The target was Cystatin-A3 from Dictyostelium discoideum, a member of the cystatin family of cysteine protease inhibitors.

Target sequence: MTGGISPHPINATPEIQEITNTVKEQLEKKLGTNYSIFQAISYKKQLVNGMNYFIKVKTDNGYDHIRVYEAFKGTPNLVSVQQHKSLEDDITYF

Starting binder, a helical miniprotein of 78 residues: DRLTPKEKREVRKEVRQRLRIARRHFRDALQLGMSPREARRLYREAQRLIRRARSVETKSELERVWAQARAVMLRLMQ

Co-folded model of the target and the binder:
Amino acid sequence: MTGGISPHPINATPEIQEITNTVKEQLEKKLGTNYSIFQAISYKKQLVNGMNYFIKVKTDNGYDHIRVYEAFKGTPNLVSVQQHKSLEDDITYF
Amino acid sequence: DRLTPKEKREVRKEVRQRLRIARRHFRDALQLGMSPREARRLYREAQRLIRRARSVETKSELERVWAQARAVMLRLMQ
Repeated sequence: MTGGISPHPINATPEIQEITNTVKEQLEKKLGTNYSIFQAISYKKQLVNGMNYFIKVKTDNGYDHIRVYEAFKGTPNLVSVQQHKSLEDDITYF
Repeated sequence: DRLTPKEKREVRKEVRQRLRIARRHFRDALQLGMSPREARRLYREAQRLIRRARSVETKSELERVWAQARAVMLRLMQ
């Protein structure tokens, strides 16, 4: 049975900010940009063989939602991004 | 079905990562309002199961330990 995405957003912690920082360069490369502001705001999570994190990130251009996979062995990797979000947009599965 | 020495070294690395992730879920459970008593109970149980992986000798045993740890982690994430 697959674990679902957690229903309630969790305020970002320093540990989640560290995970967010780990994938910053990957996102910058993917989008062809550089961020001065890259602050995790809140997140949801899903237990898989590891963890999926769905993180609302404040950037220079507003807000993005990013999906990060952290295997039980390995480092966090960027999976996907939804750009052009607002502070008020709910984090949903993607 | 016996774990090789290389596989046992990988299990020990995985144990460390799973313990770090369990601690994160424990802190999240407290932030979301789970009672400290219940959160500590589930966290201690998760730690016990994850640490037991260090002493298993076969892949079958390891899979069962991970399945048990997963069940506890799902409850901690509620």

The site centred on a sheet surface of the target bearing Tyr43, Lys45, Leu47, Met51, Tyr53 and Glu70. Around it lay Glu15 on a helix, the N-terminal stretch from Met1 to Asn11, and loops carrying Val48 and Phe72. The binder laid its first helix across this surface, while its third helix covered target Leu47. All structures and binding effects described here were predicted by computation, and none was measured.

## Step 1: Q17N/R70F

The paired replacement Q17N/R70F was predicted to impair binding, so the starting design stayed in place. In the first helix, binder Gln17 had hydrogen-bonded to target Glu70 and rested against Phe72. The shorter asparagine bonded instead to the target backbone at Phe72 and Lys73. In the third helix, binder Phe70 kept the contact with target Leu47, but exchanged arginine's hydrogen bonds to the backbone of Met1 and Val48 for packing against Met1 and Thr2. Either exchange, or their combination, could have been responsible.

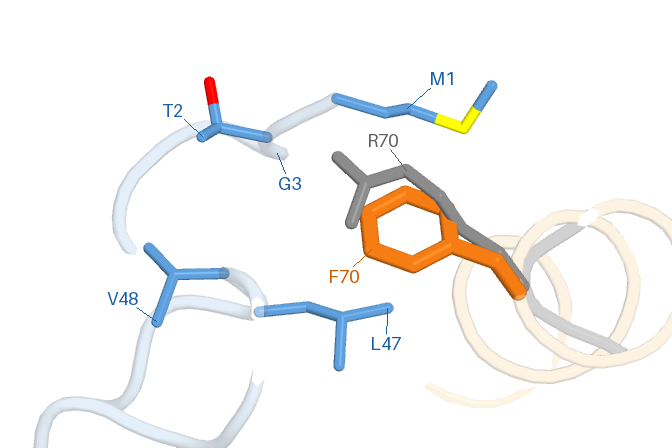
R70F, with the old side chain in gray, the new one in orange, and target Met1, Thr2, Gly3, Leu47 and Val48 in blue. These views use one predicted model apiece and draw its polar contacts as dashes; a bond that most other predictions lack is treated as absent in the text.

## Step 2: H25N/R70F

H25N/R70F was predicted to improve binding, and it became the best design so far. Binder His25, in the first helix, had hydrogen-bonded to target Lys45 while pressing against that residue and Met51. Asparagine kept only the hydrogen bond. Binder Phe70 lay against target Met1, Thr2, Leu47 and this time Val48.

Since R70F also appeared in step 1, the contrast pointed to its partner replacements. A compact amide may have suited target Lys45 better than an imidazole ring, though H25N was not tested alone. Both replacements were carried forward.

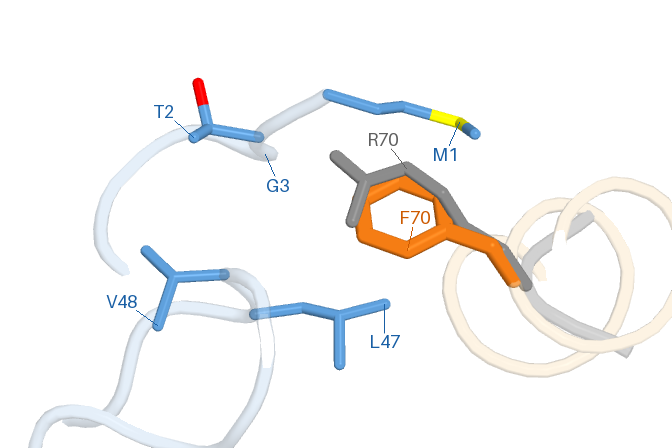
R70F beside target Met1, Thr2, Gly3, Leu47 and Val48.

## Step 3: R18Y/I21L/F70M

Together, R18Y/I21L/F70M were predicted to destabilize the complex severely, and they were dropped. In the first helix, binder Tyr18 met target Phe72 as arginine had, while binder Leu21 kept target Met51 and Phe72 but lost Glu70. Binder Met70 touched only target Met1, giving up Thr2, Leu47 and Val48.

Elsewhere, binder Gln17 lost its hydrogen bond to target Glu70, and binder Met73 left target Leu47. New salt bridges from binder Glu10 and Glu14 to target Lys73 apparently did not compensate. Packing seemed to have loosened along both helices, with no single replacement clearly to blame.

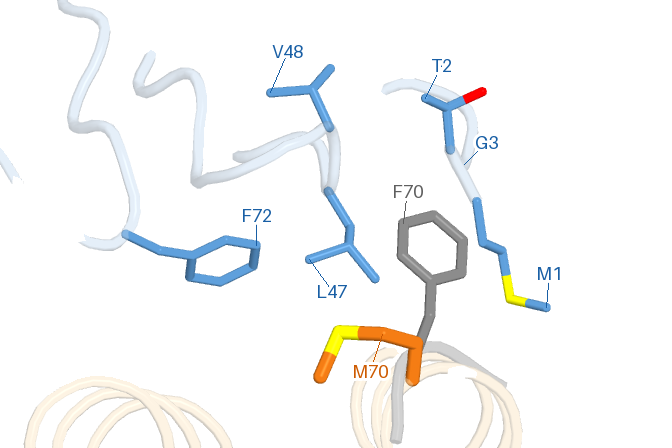
F70M with target Met1, Thr2, Leu47, Val48 and Phe72.

## Step 4: I21V

I21V left predicted binding about the same, and isoleucine was retained. Valine, also branched at the beta carbon but one carbon smaller, still reached target Met51 and Phe72, though not Glu70. Binder Arg18 gained a hydrogen bond to target Asn49, and binder Gln31 lost its packing against target Asn11. The hydrophobic contact that both side chains supplied was probably the useful part of this position.

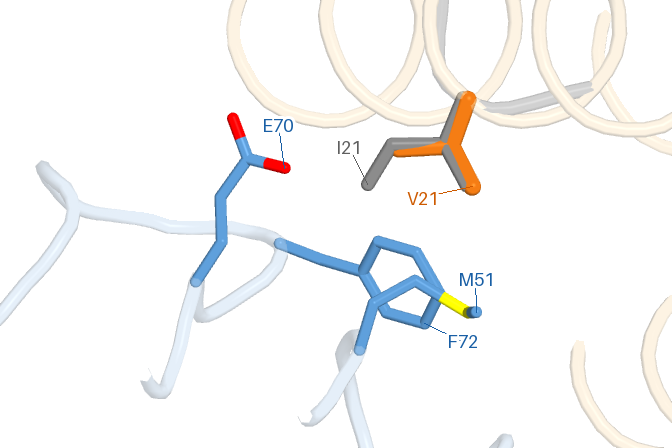
I21V among target Met51, Glu70 and Phe72.

## Step 5: L32F

On its own, L32F was predicted to impair binding and was set aside. Binder Leu32, near the end of the first helix, had rested on target Ile10, and the phenylalanine ring covered Pro9 as well. Binder Arg23 gained a salt bridge to target Glu15, but packing was lost between binder Gln31 and target Asn11, and between binder Phe70 and target Val48. The larger ring may have nudged the binder out of its seat, so that more local contact gave a poorer overall fit.

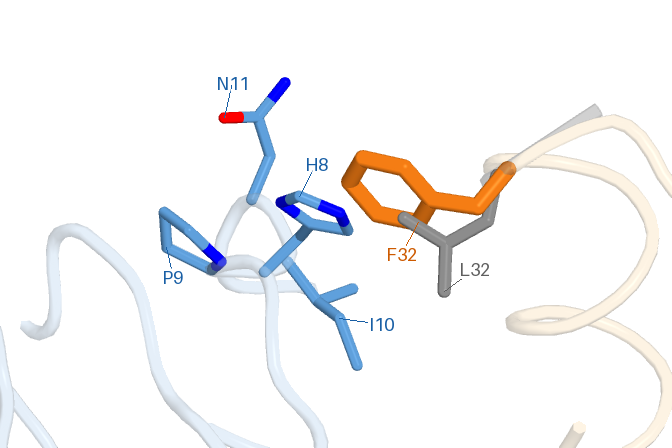
L32F next to target His8, Pro9, Ile10 and Asn11.

## Step 6: R18L/R20K/D28L

The combination R18L/R20K/D28L was predicted to impair binding greatly and was discarded. The binder could no longer be placed reliably, so only the old contacts could be interpreted. Binder Arg18 had leaned on target Phe72, and binder Arg20 had formed a salt bridge with target Glu70. Binder Asp28, further along the first helix, had touched target Ile10, hydrogen-bonded to Tyr43 and paired with the charge of Lys45.

Leucine can make neither of those polar interactions, whereas lysine at least preserves arginine's charge. That made D28L a plausible suspect, though an unproven one.

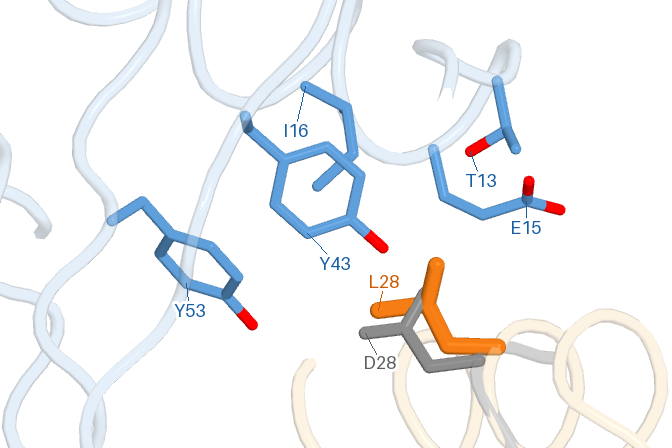
D28L, with the old binder superimposed on the new pose and target Thr13, Glu15, Ile16, Tyr43 and Tyr53 drawn.

## Step 7: R16K/Q17N/E63A

R16K/Q17N/E63A was predicted to stabilize the complex slightly, and all three replacements entered the best design so far. Binder positions 16, in the first helix, and 63, in the third, had no persistent contact with the target before or after. Binder Asn17 hydrogen-bonded to the backbone of target Phe72, replacing glutamine's packing on that residue and its bonds to target Glu70 and the Ala71 backbone.

Q17N had also been part of the unfavorable pair in step 1, so asparagine was not clearly superior. The small gain could equally have come from effects within the binder.

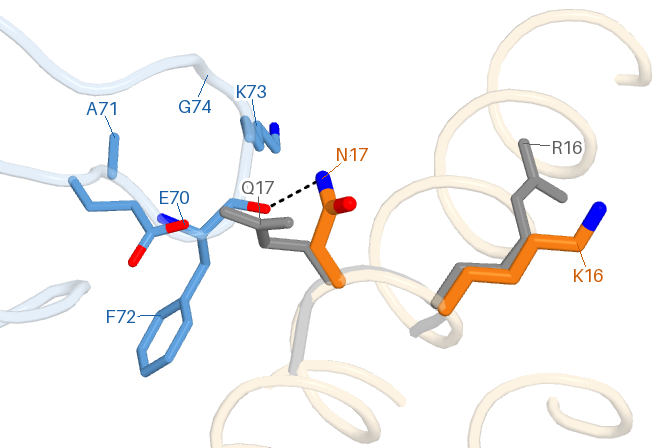
Q17N and R16K with the target segment from Glu70 to Gly74.

## Step 8: N17Q/N25F/F70Y

With N17Q/N25F/F70Y, the complex was predicted to be destabilized, and none of the three was kept. Binder Gln17 recovered its hydrogen bond to target Glu70 and its packing against Phe72. Binder Tyr70 added hydrogen bonds to the target backbone at Met1, Thr2, Gly3 and Leu47. Binder Phe25 spread over target Lys45, Leu47 and Met51, but could not hydrogen-bond to the lysine.

Meanwhile, binder Arg20 switched its salt bridge from target Glu70 to Glu15. Depriving target Lys45 of a polar partner may have outweighed the gains, and bonds to a presumably mobile N-terminus may have been worth little.

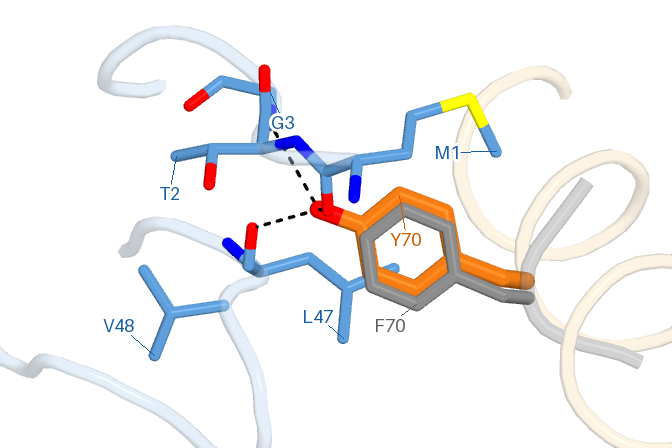
F70Y alongside target Met1, Thr2, Gly3, Leu47 and Val48.

## Step 9: R24A/D28M/Q31S

R24A/D28M/Q31S was predicted to impair binding severely, leaving no dependable binding arrangement, and was rejected. Binder Arg24 had bridged target Glu15 and Glu70 and hydrogen-bonded to Tyr53. One turn along the first helix, binder Asp28 had engaged target Tyr43 and Lys45, and beyond it binder Gln31 had bonded to the backbone of target Asn11.

Alanine and methionine removed the complementary charges, and serine shortened the reach. As in step 6, a large predicted loss accompanied removal of binder Asp28, which suggested that this polar row held the helix in register, without establishing each residue's share.

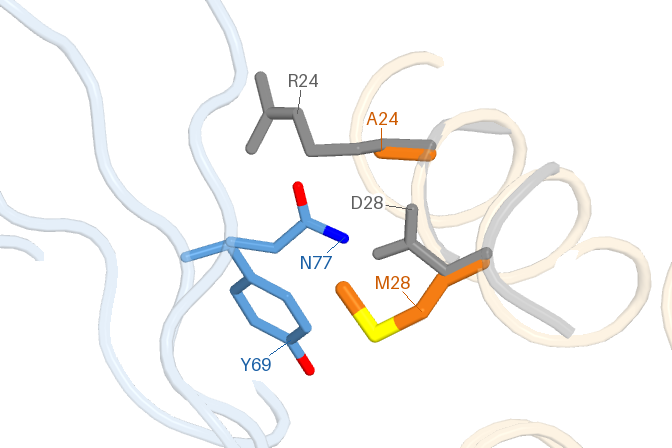
D28M and R24A, with the old binder overlaid on the new pose and target Tyr69 and Asn77 drawn.

## Step 10: F70I

Predicted binding was essentially unchanged by F70I, so phenylalanine stayed. Binder Phe70 had contacted target Met1, Leu47 and Val48. Isoleucine kept Leu47 and picked up target Phe72, which binder Met73 now also reached. One set of hydrophobic contacts seemed to substitute for another, with no need for an aromatic ring.

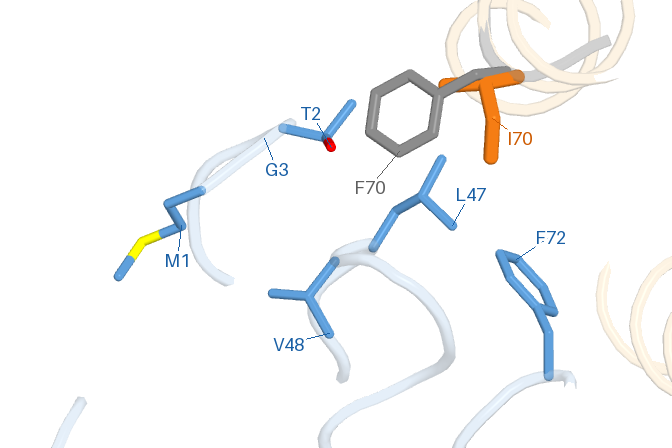
F70I with target Met1, Leu47, Val48 and Phe72.

## Step 11: A71P

The single replacement A71P was predicted to improve binding and was carried into the best design so far. Neither alanine nor proline at this third-helix position made lasting contact with the target. The interface only lost some packing, between binder Asp28 and target Lys45 and between binder Phe70 and target Val48, so the contacts did not explain the gain. Proline restricts the backbone and often bends or breaks a helix, and it may have altered how this one sat, but that remained conjecture.

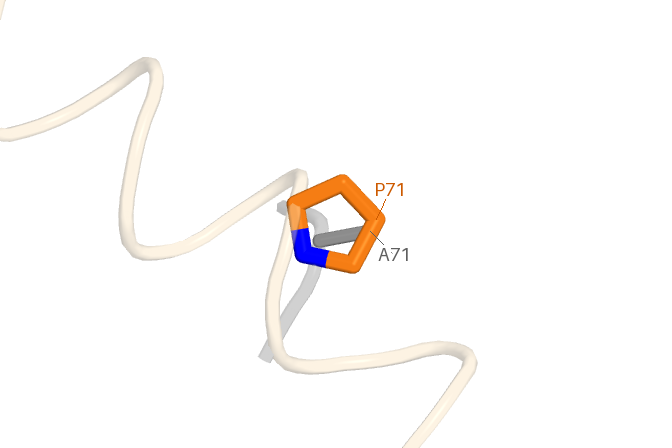
A71P in the binder, with no target residue near enough to be drawn.

## Step 12: F70T

F70T made no appreciable difference to the predicted stability of the complex and was not adopted. Where binder Phe70 had lain against target Met1, Thr2 and Leu47, threonine only grazed the latter two. Binder Leu74 now reached target Thr2, and binder Arg23 and Arg27 formed salt bridges with target Glu15, although binder Arg24 lost its packing there. Either these adjustments compensated, or the ring had contributed little.

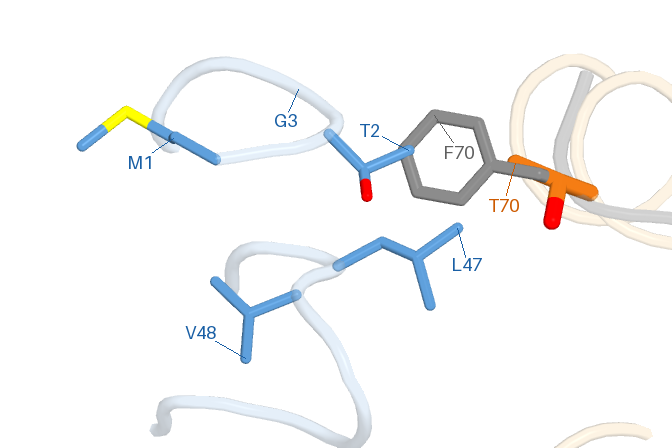
F70T near target Met1, Thr2, Gly3, Leu47 and Val48.

## Step 13: E14W/N17A

E14W/N17A was predicted to destabilize the complex greatly, and the pair was dropped. In the first helix, binder Glu14 had lain against target Phe72 and Lys73, while binder Asn17 hydrogen-bonded to the backbone of the same loop. The new variant had no reliable placement. Alanine could not supply that side-chain bond, and tryptophan may have crowded the loop, but the two effects could not be separated.

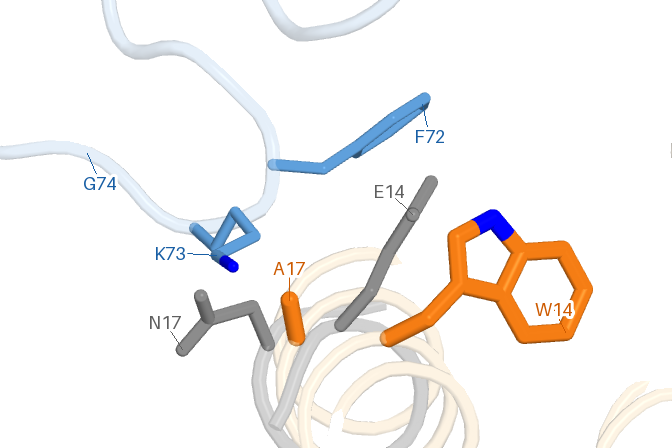
N17A and E14W with target Phe72, Lys73 and Gly74.

## Step 14: F70L

With F70L, predicted binding stayed about level, and phenylalanine again remained. Leucine kept target Met1 and Leu47 and traded Thr2 for Phe72. Taken with isoleucine and threonine, it suggested that binder position 70 tolerated quite different shapes.

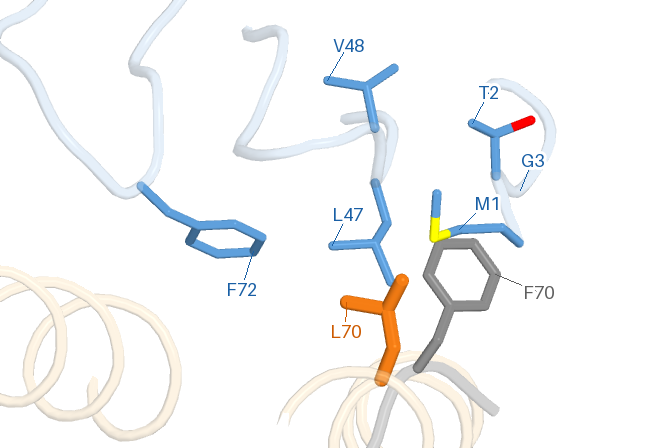
F70L beside target Met1, Thr2, Leu47, Val48 and Phe72.

## The resulting design and what the target favored

The best design overall carried R16K/Q17N/H25N/E63A/R70F/A71P. It was predicted to bind far better than the starting design, with a confidently modelled interface.

Final sequence: DRLTPKEKREVRKEVKNRLRIARRNFRDALQLGMSPREARRLYREAQRLIRRARSVETKSELARVWAQAFPVMLRLMQ

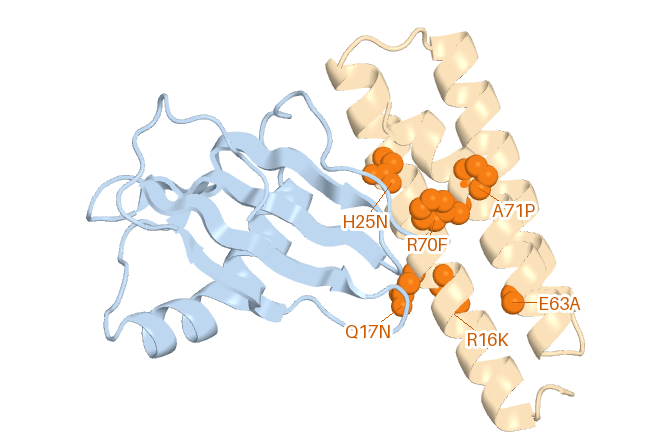
The whole final complex, with the target in pale blue, the binder in pale orange and the side chains that differ from the start as orange spheres.

The predictions favored a first helix that matched the target's charges. Binder Arg20 and Arg24 faced target Glu70, with Arg24 also engaging target Glu15 and Tyr53, while binder Asp28 met target Lys45 and Tyr43. Amides supplied further hydrogen bonds: binder Asn25 to target Lys45, and binder Asn17 and Gln31 to the target backbone at Phe72 and Asn11, respectively.

Around this polar row, the models favored moderately sized hydrophobic side chains: isoleucine or valine at binder position 21 over target Met51 and Phe72, and leucine at binder position 32 against target Ile10. Binder Met73, Leu74 and Met77 covered target Leu47, although they were never varied. Binder position 70 accepted phenylalanine, isoleucine, leucine or threonine about equally, and proline was preferred to alanine at 71 for reasons the contacts did not reveal.

The predictions argued against phenylalanine at binder position 32, against combinations that stripped the charges from binder Arg24 or Asp28, and against pairing a bulky residue at binder position 14 with loss of the hydrogen bond from 17. Added contacts alone were a poor guide to predicted binding.